# Fitting a minibinder to an Enterococcus acetyltransferase

The site on this Enterococcus acetyltransferase poses a problem of mixed chemistry. Aromatic side chains lie among lysines, arginines and amides, so a partner has to cover nonpolar surface while accommodating charges and hydrogen-bonding groups that could otherwise face water.

The target sequence is: MEIKFLQKDQPNWLTYADQIASVDWKAAAFVANKMRQRSYNDWEGVFVAVAHNQLAGFCTIVKEDIVPLQVAPFIATVYVAPSYRGNHLGQQLVSAAERRLHQIGFDTYYIVTQLTGLYEKLGYQQIETATDRFGRRMRILEKNEEFC

The starting binder, 66 residues long, is: SLKKELNDLKKELIKKLKAVGDSYYADYAKKNLKADEMSEEELKIAIEFVKSILAMFDDPNPGALQ

Here is the predicted structure of the unmutated complex.
Amino acid sequence: MEIKFLQKDQPNWLTYADQIASVDWKAAAFVANKMRQRSYNDWEGVFVAVAHNQLAGFCTIVKEDIVPLQVAPFIATVYVAPSYRGNHLGQQLVSAAERRLHQIGFDTYYIVTQLTGLYEKLGYQQIETATDRFGRRMRILEKNEEFC
Amino acid sequence: SLKKELNDLKKELIKKLKAVGDSYYADYAKKNLKADEMSEEELKIAIEFVKSILAMFDDPNPGALQ
């Protein structure tokens, strides 16, 4: 299992966009089409997990997610393929994203989700609920890395 | 035409976003997806991007695939 960080000017960017578009999740299609639009900024990007030359999962690091909140950054669109679920791959993807965001200079990370229990195990706490840009009720989670 | 298709999709998106009080994707489309300034390939990509935003309104599993 290898986790790689991708940015918009890399030669394999569009190949991974096609793989992301192939999963059965509308949020994944949204990510793939945003990749094709090349609308991610210079620090934003996509983490992919690859096993046996196949996409096992992905997530993104972004300035803005699907909620109209004045916070940043987000770890967004966390996906794990069905055959890889239950093996901590989602945790590995989020941890890789947190390390990259910390390296960039962020000490606080946000996740928008309807899931309960999962991200709390990673040190996230719900700070509010919000209506997203599509009218759906979402939980807003925050993690602070104030201390080493 | 591809230009008409994009402009019709943008109108639909703006209408749906107004109904939920969001301006972010409407402003993005106005600024960055100007049909008269796009090549055929750019139009195809923009059409699929707007369709993917519209599909989010009907997503049965928002943020839940892990």

Structures and outcomes here all come from computation, with no affinity ever measured. Each step modifies the baseline, meaning the best design so far, and is compared with it.

## Step 1: Y to I at position 25

Replacing Y with I at position 25 is predicted to weaken binding. The tyrosine, in the binder's second helix, rests against target F30, R133 and F134. The variant cannot be placed reliably, so its contacts are unknown, but a short, branched side chain probably covers that aromatic and arginine surface less well than a ring. The baseline keeps Y25.

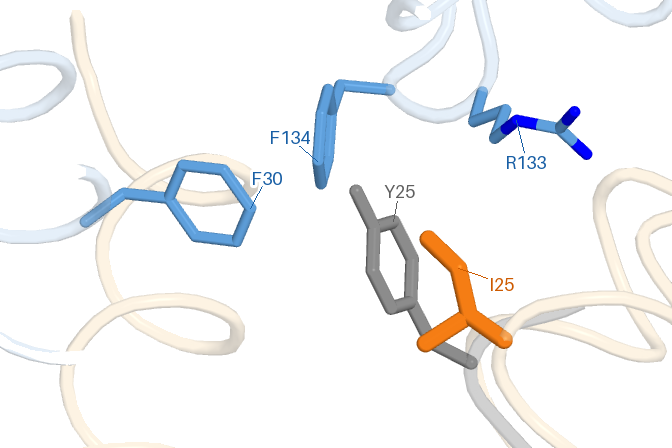
Y to I at position 25, with the old side chain in gray, the new one in orange and target F30, R133 and F134 in blue. These views use one predicted model apiece and draw its polar contacts as dashes; some don't hold up in repeat predictions, and the text doesn't count them.

## Step 2: F to W at position 57

With F changed to W at position 57, predicted binding is essentially unchanged. Either ring reaches from the third helix to target F134, while binder Y25 loses touch with that residue. The larger indole apparently fits but finds no new partner, and F57 stays.

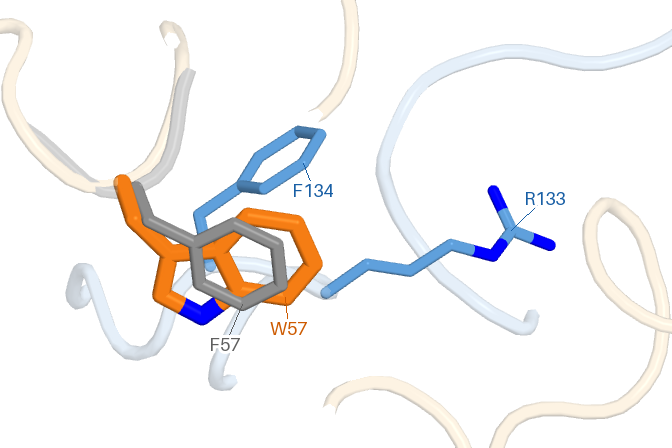
F to W at position 57, beside target R133 and F134.

## Step 3: Y to H at position 25, I to L at 45, N to L at 61

Together, these substitutions are predicted to weaken binding greatly. In the baseline, binder Y25 covers the target's phenylalanines, I45 in the third helix meets target R36 and Q37, and the backbone of N61 in the C-terminal tail hydrogen-bonds to target W25. No dependable complex emerges for the variant. The blame cannot be divided, and all are discarded.

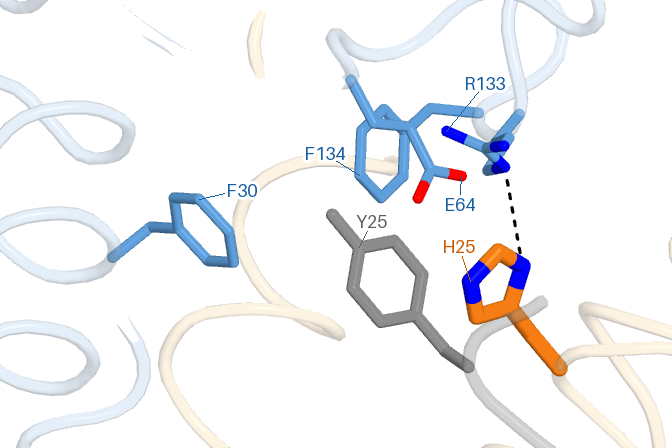
Y to H at position 25, with target F30, E64, R133 and F134.

## Step 4: M to L at position 56

The change from M to L at position 56 is predicted to strengthen binding. This third-helix residue keeps target K26, A27 and F134 and adds F30, although its backbone hydrogen bond to R136 disappears. Nearby, binder S52 reaches target F30 and binder A55 reaches target K26. Leucine, branched and less flexible, plausibly fills this nonpolar space more snugly. L56 enters the baseline.

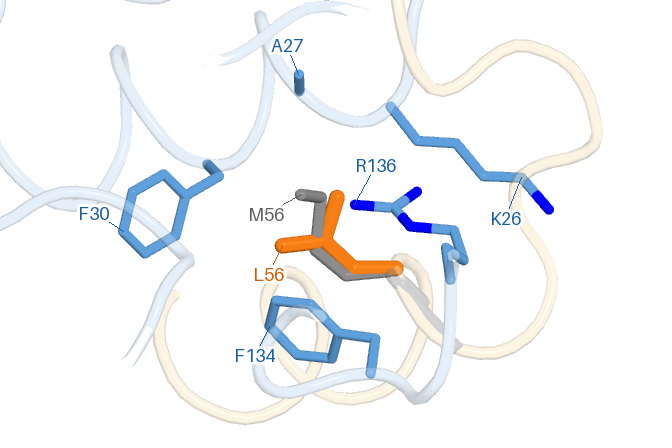
M to L at position 56, among target K26, A27, F30, F134 and R136.

## Step 5: E to Q at position 42, E to R at 48

This pair in the third helix is predicted to weaken binding. Position 42 has no lasting contact in either form. E48 only grazes target N33, whereas R48 brings a positive charge close to target R36, and binder Y25 loses target F134. Repulsion is a reasonable suspect, though neither substitution is tested alone. Both glutamates remain.

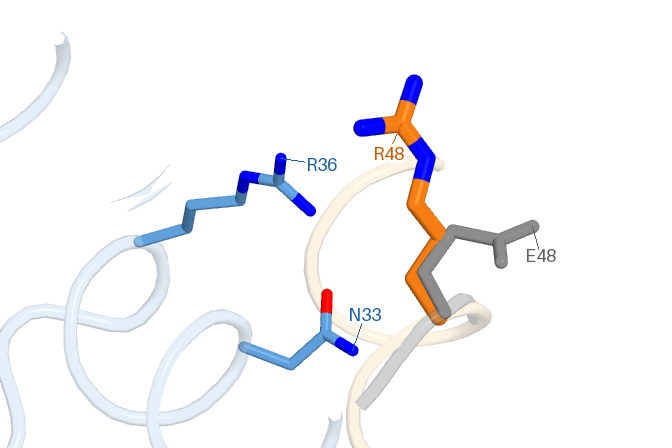
E to R at position 48, near target N33 and R36.

## Step 6: L to V at position 33

Shortening L to V at position 33 is predicted to weaken binding. This loop leucine just brushes target Q37, and valine has no consistent partner. The wider losses are in the second helix, where Y25 leaves target F30 and F134 and Y28 leaves target S39. The leucine may help position that helix, and it is retained.

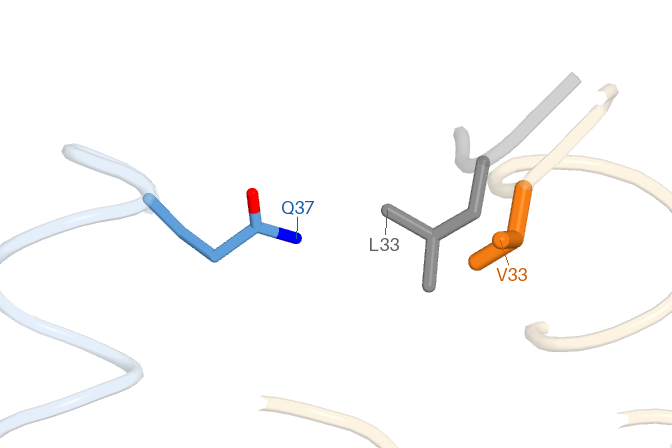
L to V at position 33, with target Q37.

## Step 7: F to R at position 49

A large weakening of binding is predicted for F to R at position 49. The phenylalanine projects from the third helix onto target F30, N33, K34 and Q37. The arginine variant yields no trustworthy arrangement. Presumably it suffers both from losing the flat ring and from placing a positive charge near target K34. The baseline is unchanged.

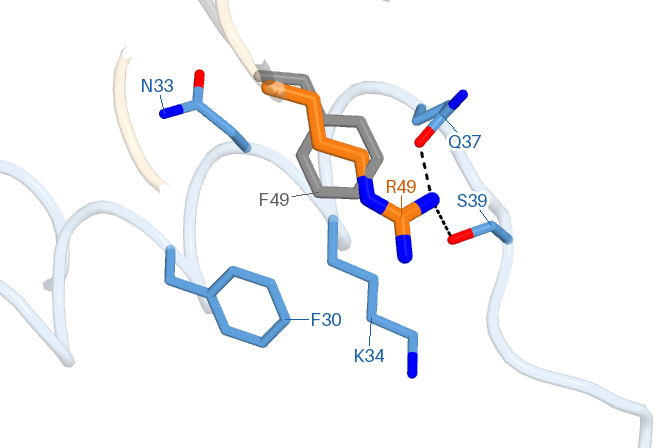
F to R at position 49, with target F30, N33, K34, Q37 and S39.

## Step 8: I to T at position 53

Exchanging I for T at position 53 is predicted to weaken binding. Both residues reach from the third helix to target F30 and F134, and the variant even gains hydrogen bonds elsewhere, to target N33 and Q37. The likely cost is a hydroxyl against aromatic rings, giving up water without a good replacement partner. I53 stays.

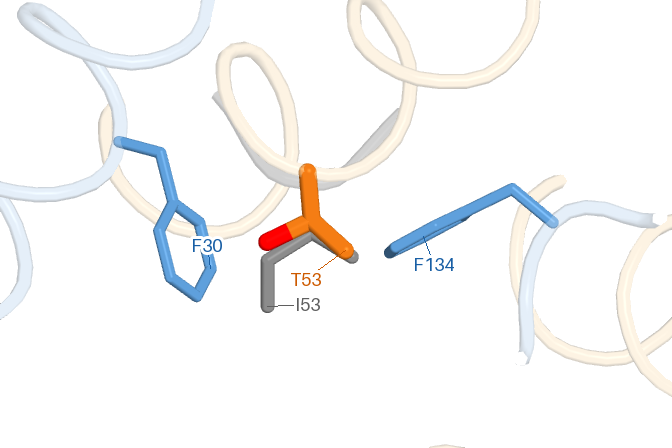
I to T at position 53, against target F30 and F134.

## Step 9: F to Y at position 49, L to N at 65

These substitutions together are predicted to strengthen binding. Y49 keeps the phenylalanine's partners, and its hydroxyl may suit their polar side chains. In the tail, N65 preserves the backbone pairing with target V80, gains target W25 and Y79, and trades leucine's side contact with target R85 for a hydrogen bond from its own backbone. Contacts with target A27 and A29 lapse. Either substitution could account for the gain, and both are carried forward.

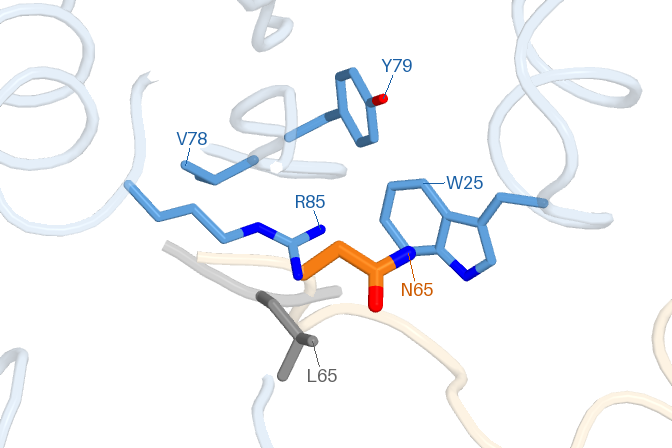
L to N at position 65, with target W25, V78, Y79 and R85.

## Step 10: P to Q at position 60

Predicted binding holds level when P becomes Q at position 60. This tail proline only skims target Q114, and glutamine finds no regular partner. Binder Y24 loses target R133 and binder P62 loses target M138, with no evident penalty. The proline's rigidity seems dispensable, but the baseline keeps it.

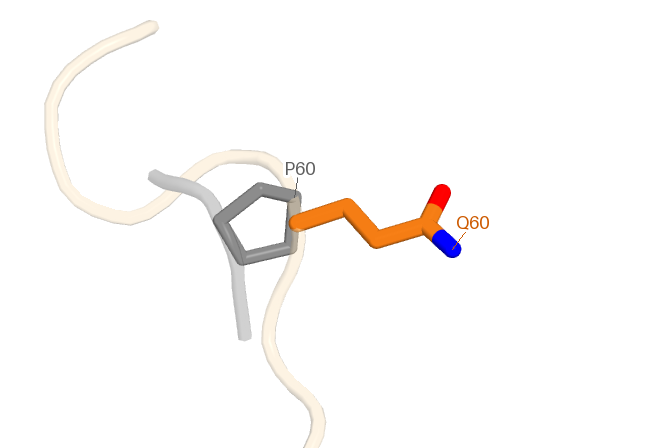
P to Q at position 60, with no target residue near enough to draw.

## Step 11: N to F at position 65

Putting F in place of N at position 65 makes no appreciable difference to predicted binding. Phenylalanine keeps target W25 and Y79 and the backbone pairing with V80, and leans against R85 instead of hydrogen-bonding to it. Such tolerance suggests that the main chain matters more here than the side chain. N65 is kept.

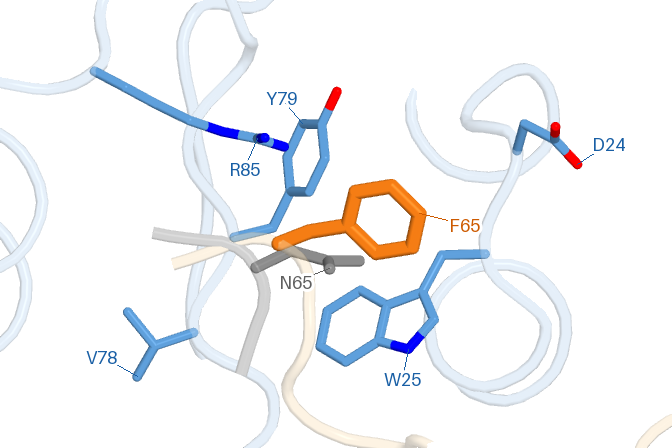
N to F at position 65, with target D24, W25, V78, Y79 and R85.

## Step 12: A to S at position 64

Going from A to S at position 64 is predicted to strengthen binding. Alanine has no persistent contact, but serine touches target L115 and hydrogen-bonds to target Y119. Other contacts shift: binder D59 gains a hydrogen bond to target W25, while binder N65 loses its bond to target R85. A small hydroxyl with a ready partner probably helps seat the tail. S64 joins the baseline.

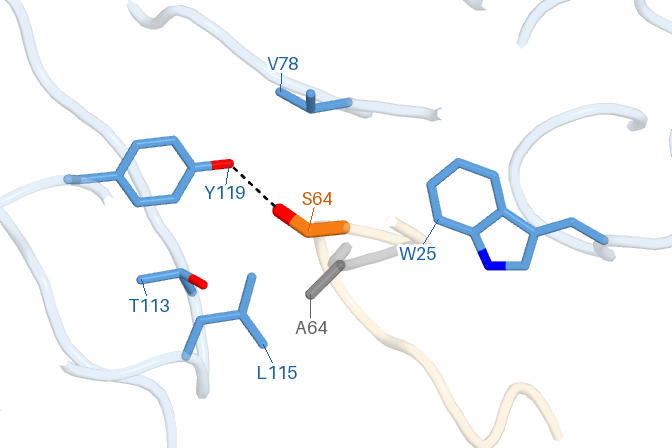
A to S at position 64, with target W25, V78, T113, L115 and Y119.

## Step 13: D to N at position 59

Although nearly identical in shape, N in place of D at position 59 is predicted to weaken binding sharply. The aspartate, at the start of the tail, hydrogen-bonds to target W25 and lies against K26. Asparagine loses the bond and hardly reaches K26, and binder Y24 and Y25 also shed contacts. Negative charge likely matters beside target K26 and R136, the latter a salt-bridge partner in the starting design. D59 remains.

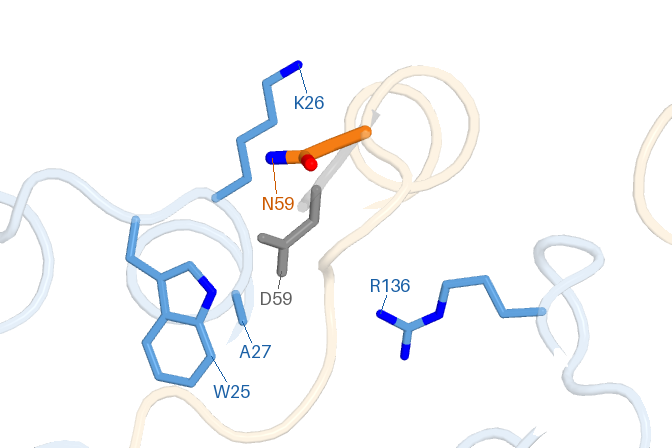
D to N at position 59, with target W25, K26, A27 and R136.

## Step 14: Y to F at position 24

Binding is predicted to strengthen with Y changed to F at position 24. Both rings extend from the second helix to target E64 and R133, so the contacts do not explain the gain. Perhaps the tyrosine hydroxyl is partly buried without a useful partner. The baseline takes F24.

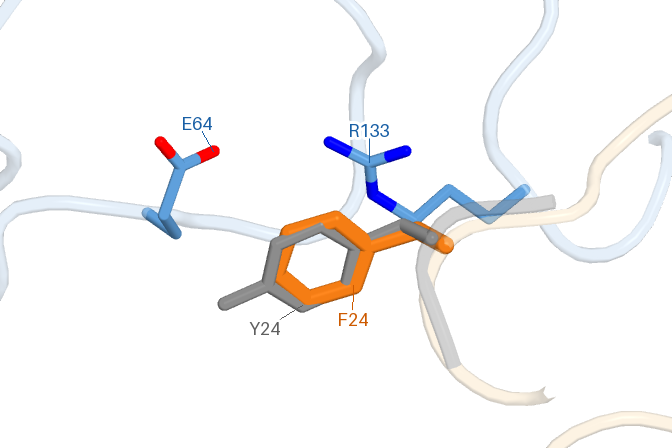
Y to F at position 24, beside target E64 and R133.

## Step 15: N to V at position 61

Substituting V for N at position 61 is predicted to weaken binding severely. The backbone hydrogen bond to target W25 survives, but the close fit against that residue goes. So do the bond from binder D59 to target W25 and the backbone pairing of binder G63 with target V78. Asparagine may permit a tail conformation that branched, nonpolar valine disfavors. N61 is retained.

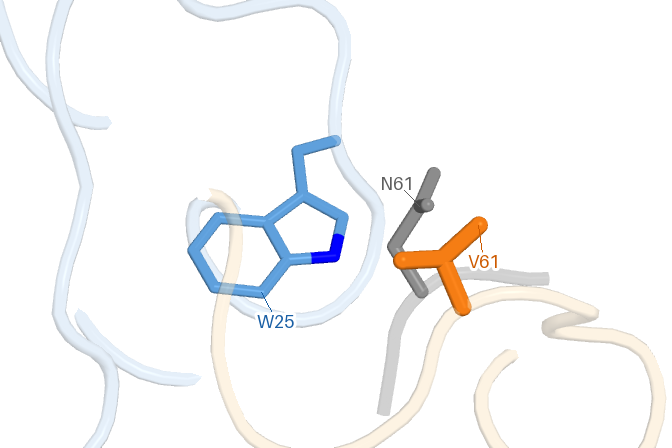
N to V at position 61, next to target W25.

## Step 16: N to H at position 32

Changing N to H at position 32 leaves predicted binding about where it was. Neither residue at this second-helix position engages the target consistently, which fits the neutral result. The baseline keeps N32.

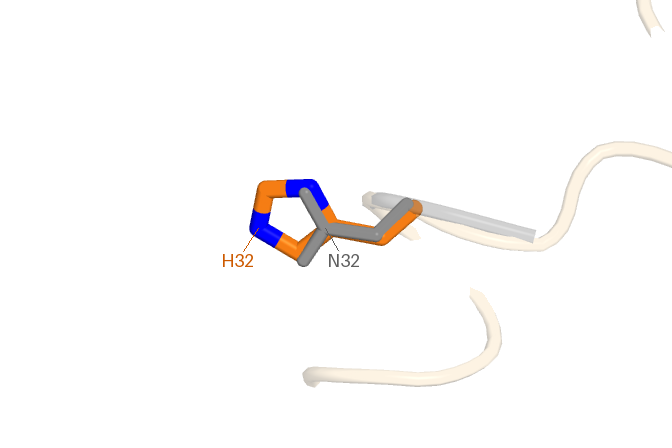
N to H at position 32, with no target residue within drawing range.

## Step 17: Y to S at position 28, E to H at 48, F to I at 57

This combination is predicted to weaken binding substantially. S28 loses the tyrosine's contact with target S39, H48 is as marginal at target N33 as glutamate was, and I57 still meets target F134. Binder V20, F24 and Y25 lose target G135, R133 and F30, respectively. Removing the aromatic rings may unsettle the helices, but no substitution is isolated and none is kept.

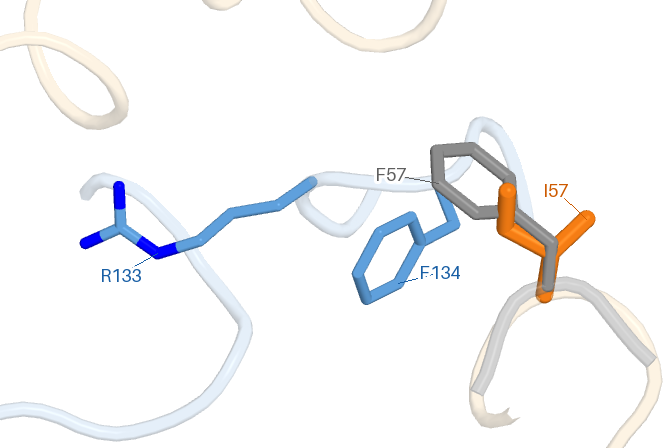
F to I at position 57, with target R133 and F134.

## Step 18: I to V at position 53

Trimming I to V at position 53 has little effect on predicted binding. Valine still touches target F30 and F134, and binder E48 and S52 gain hydrogen bonds to target N33, as they did with threonine. Because valine and threonine are similar in shape, the loss in step 8 probably reflects polarity more than size. I53 stays in the baseline.

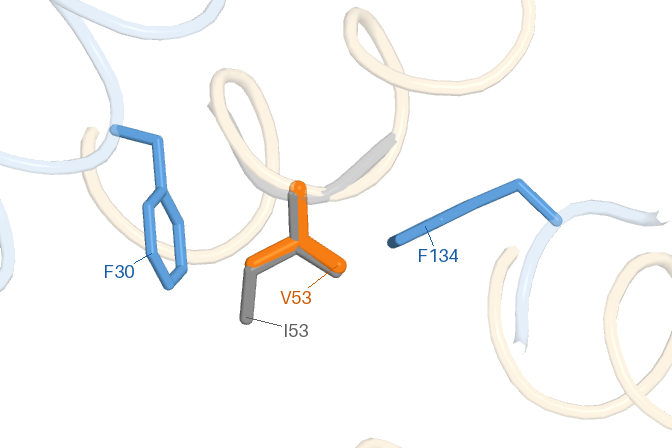
I to V at position 53, against target F30 and F134.

## Step 19: K to E at position 15, L to Q at 17, K to E at 31

Made together, these substitutions are predicted to strengthen binding. In the first helix, L17 scarcely reaches target R133, whereas Q17 hydrogen-bonds to its backbone. Binder L56 also regains target K26. Positions 15 and 31 have no lasting contacts before or after, though their negative charges might complement this basic site from a distance. The contributions cannot be separated, and all are adopted.

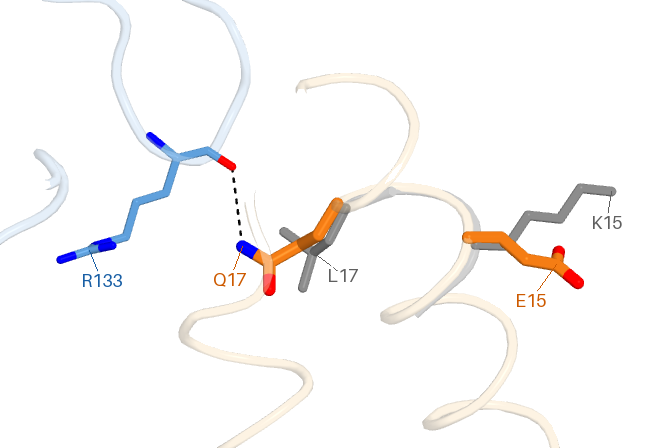
L to Q at position 17 and K to E at position 15, with target R133.

## The resulting design

The best design overall comes from step 19: SLKKELNDLKKELIEKQKAVGDSFYADYAKENLKADEMSEEELKIAIEYVKSILALFDDPNPGSNQ

It carries E15, Q17, F24, E31, Y49, L56, S64 and N65. Its interface is modelled with confidence, and it is predicted to bind far more strongly than the starting design.

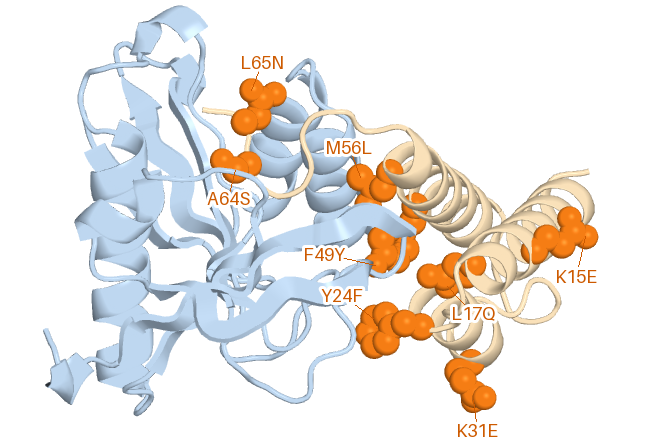
The final complex, with the target in pale blue, the binder in pale orange and side chains that differ from the start as orange spheres.

## What this target wants from a binder

The predictions favor a nonpolar core over target F30 and F134, built from binder positions 25, 49, 53, 56 and 57. That means tyrosine at 25, phenylalanine or tyrosine at 49, isoleucine or valine at 53, leucine at 56, and phenylalanine or tryptophan at 57. Around target R133, phenylalanine is preferred to tyrosine at binder 24, while D22 supplies a salt bridge and Q17 a hydrogen bond.

The tail appears to need aspartate at 59 and asparagine at 61, both beside target W25, and it pairs its backbone with target T77, V78 and V80. Serine is favored at 64, although its hydrogen bond to target Y119 is not a steady feature of the final model, where binder Q66 bonds to that residue. Binder positions 32, 60 and 65 look more permissive.

The predictions argue against losing the ring at binder 25, putting a hydroxyl at 53, neutralizing 59, or placing valine at 33 or 61. They also disfavor arginine at 49 and, less certainly, at 48, where the target already presents K34 and R36.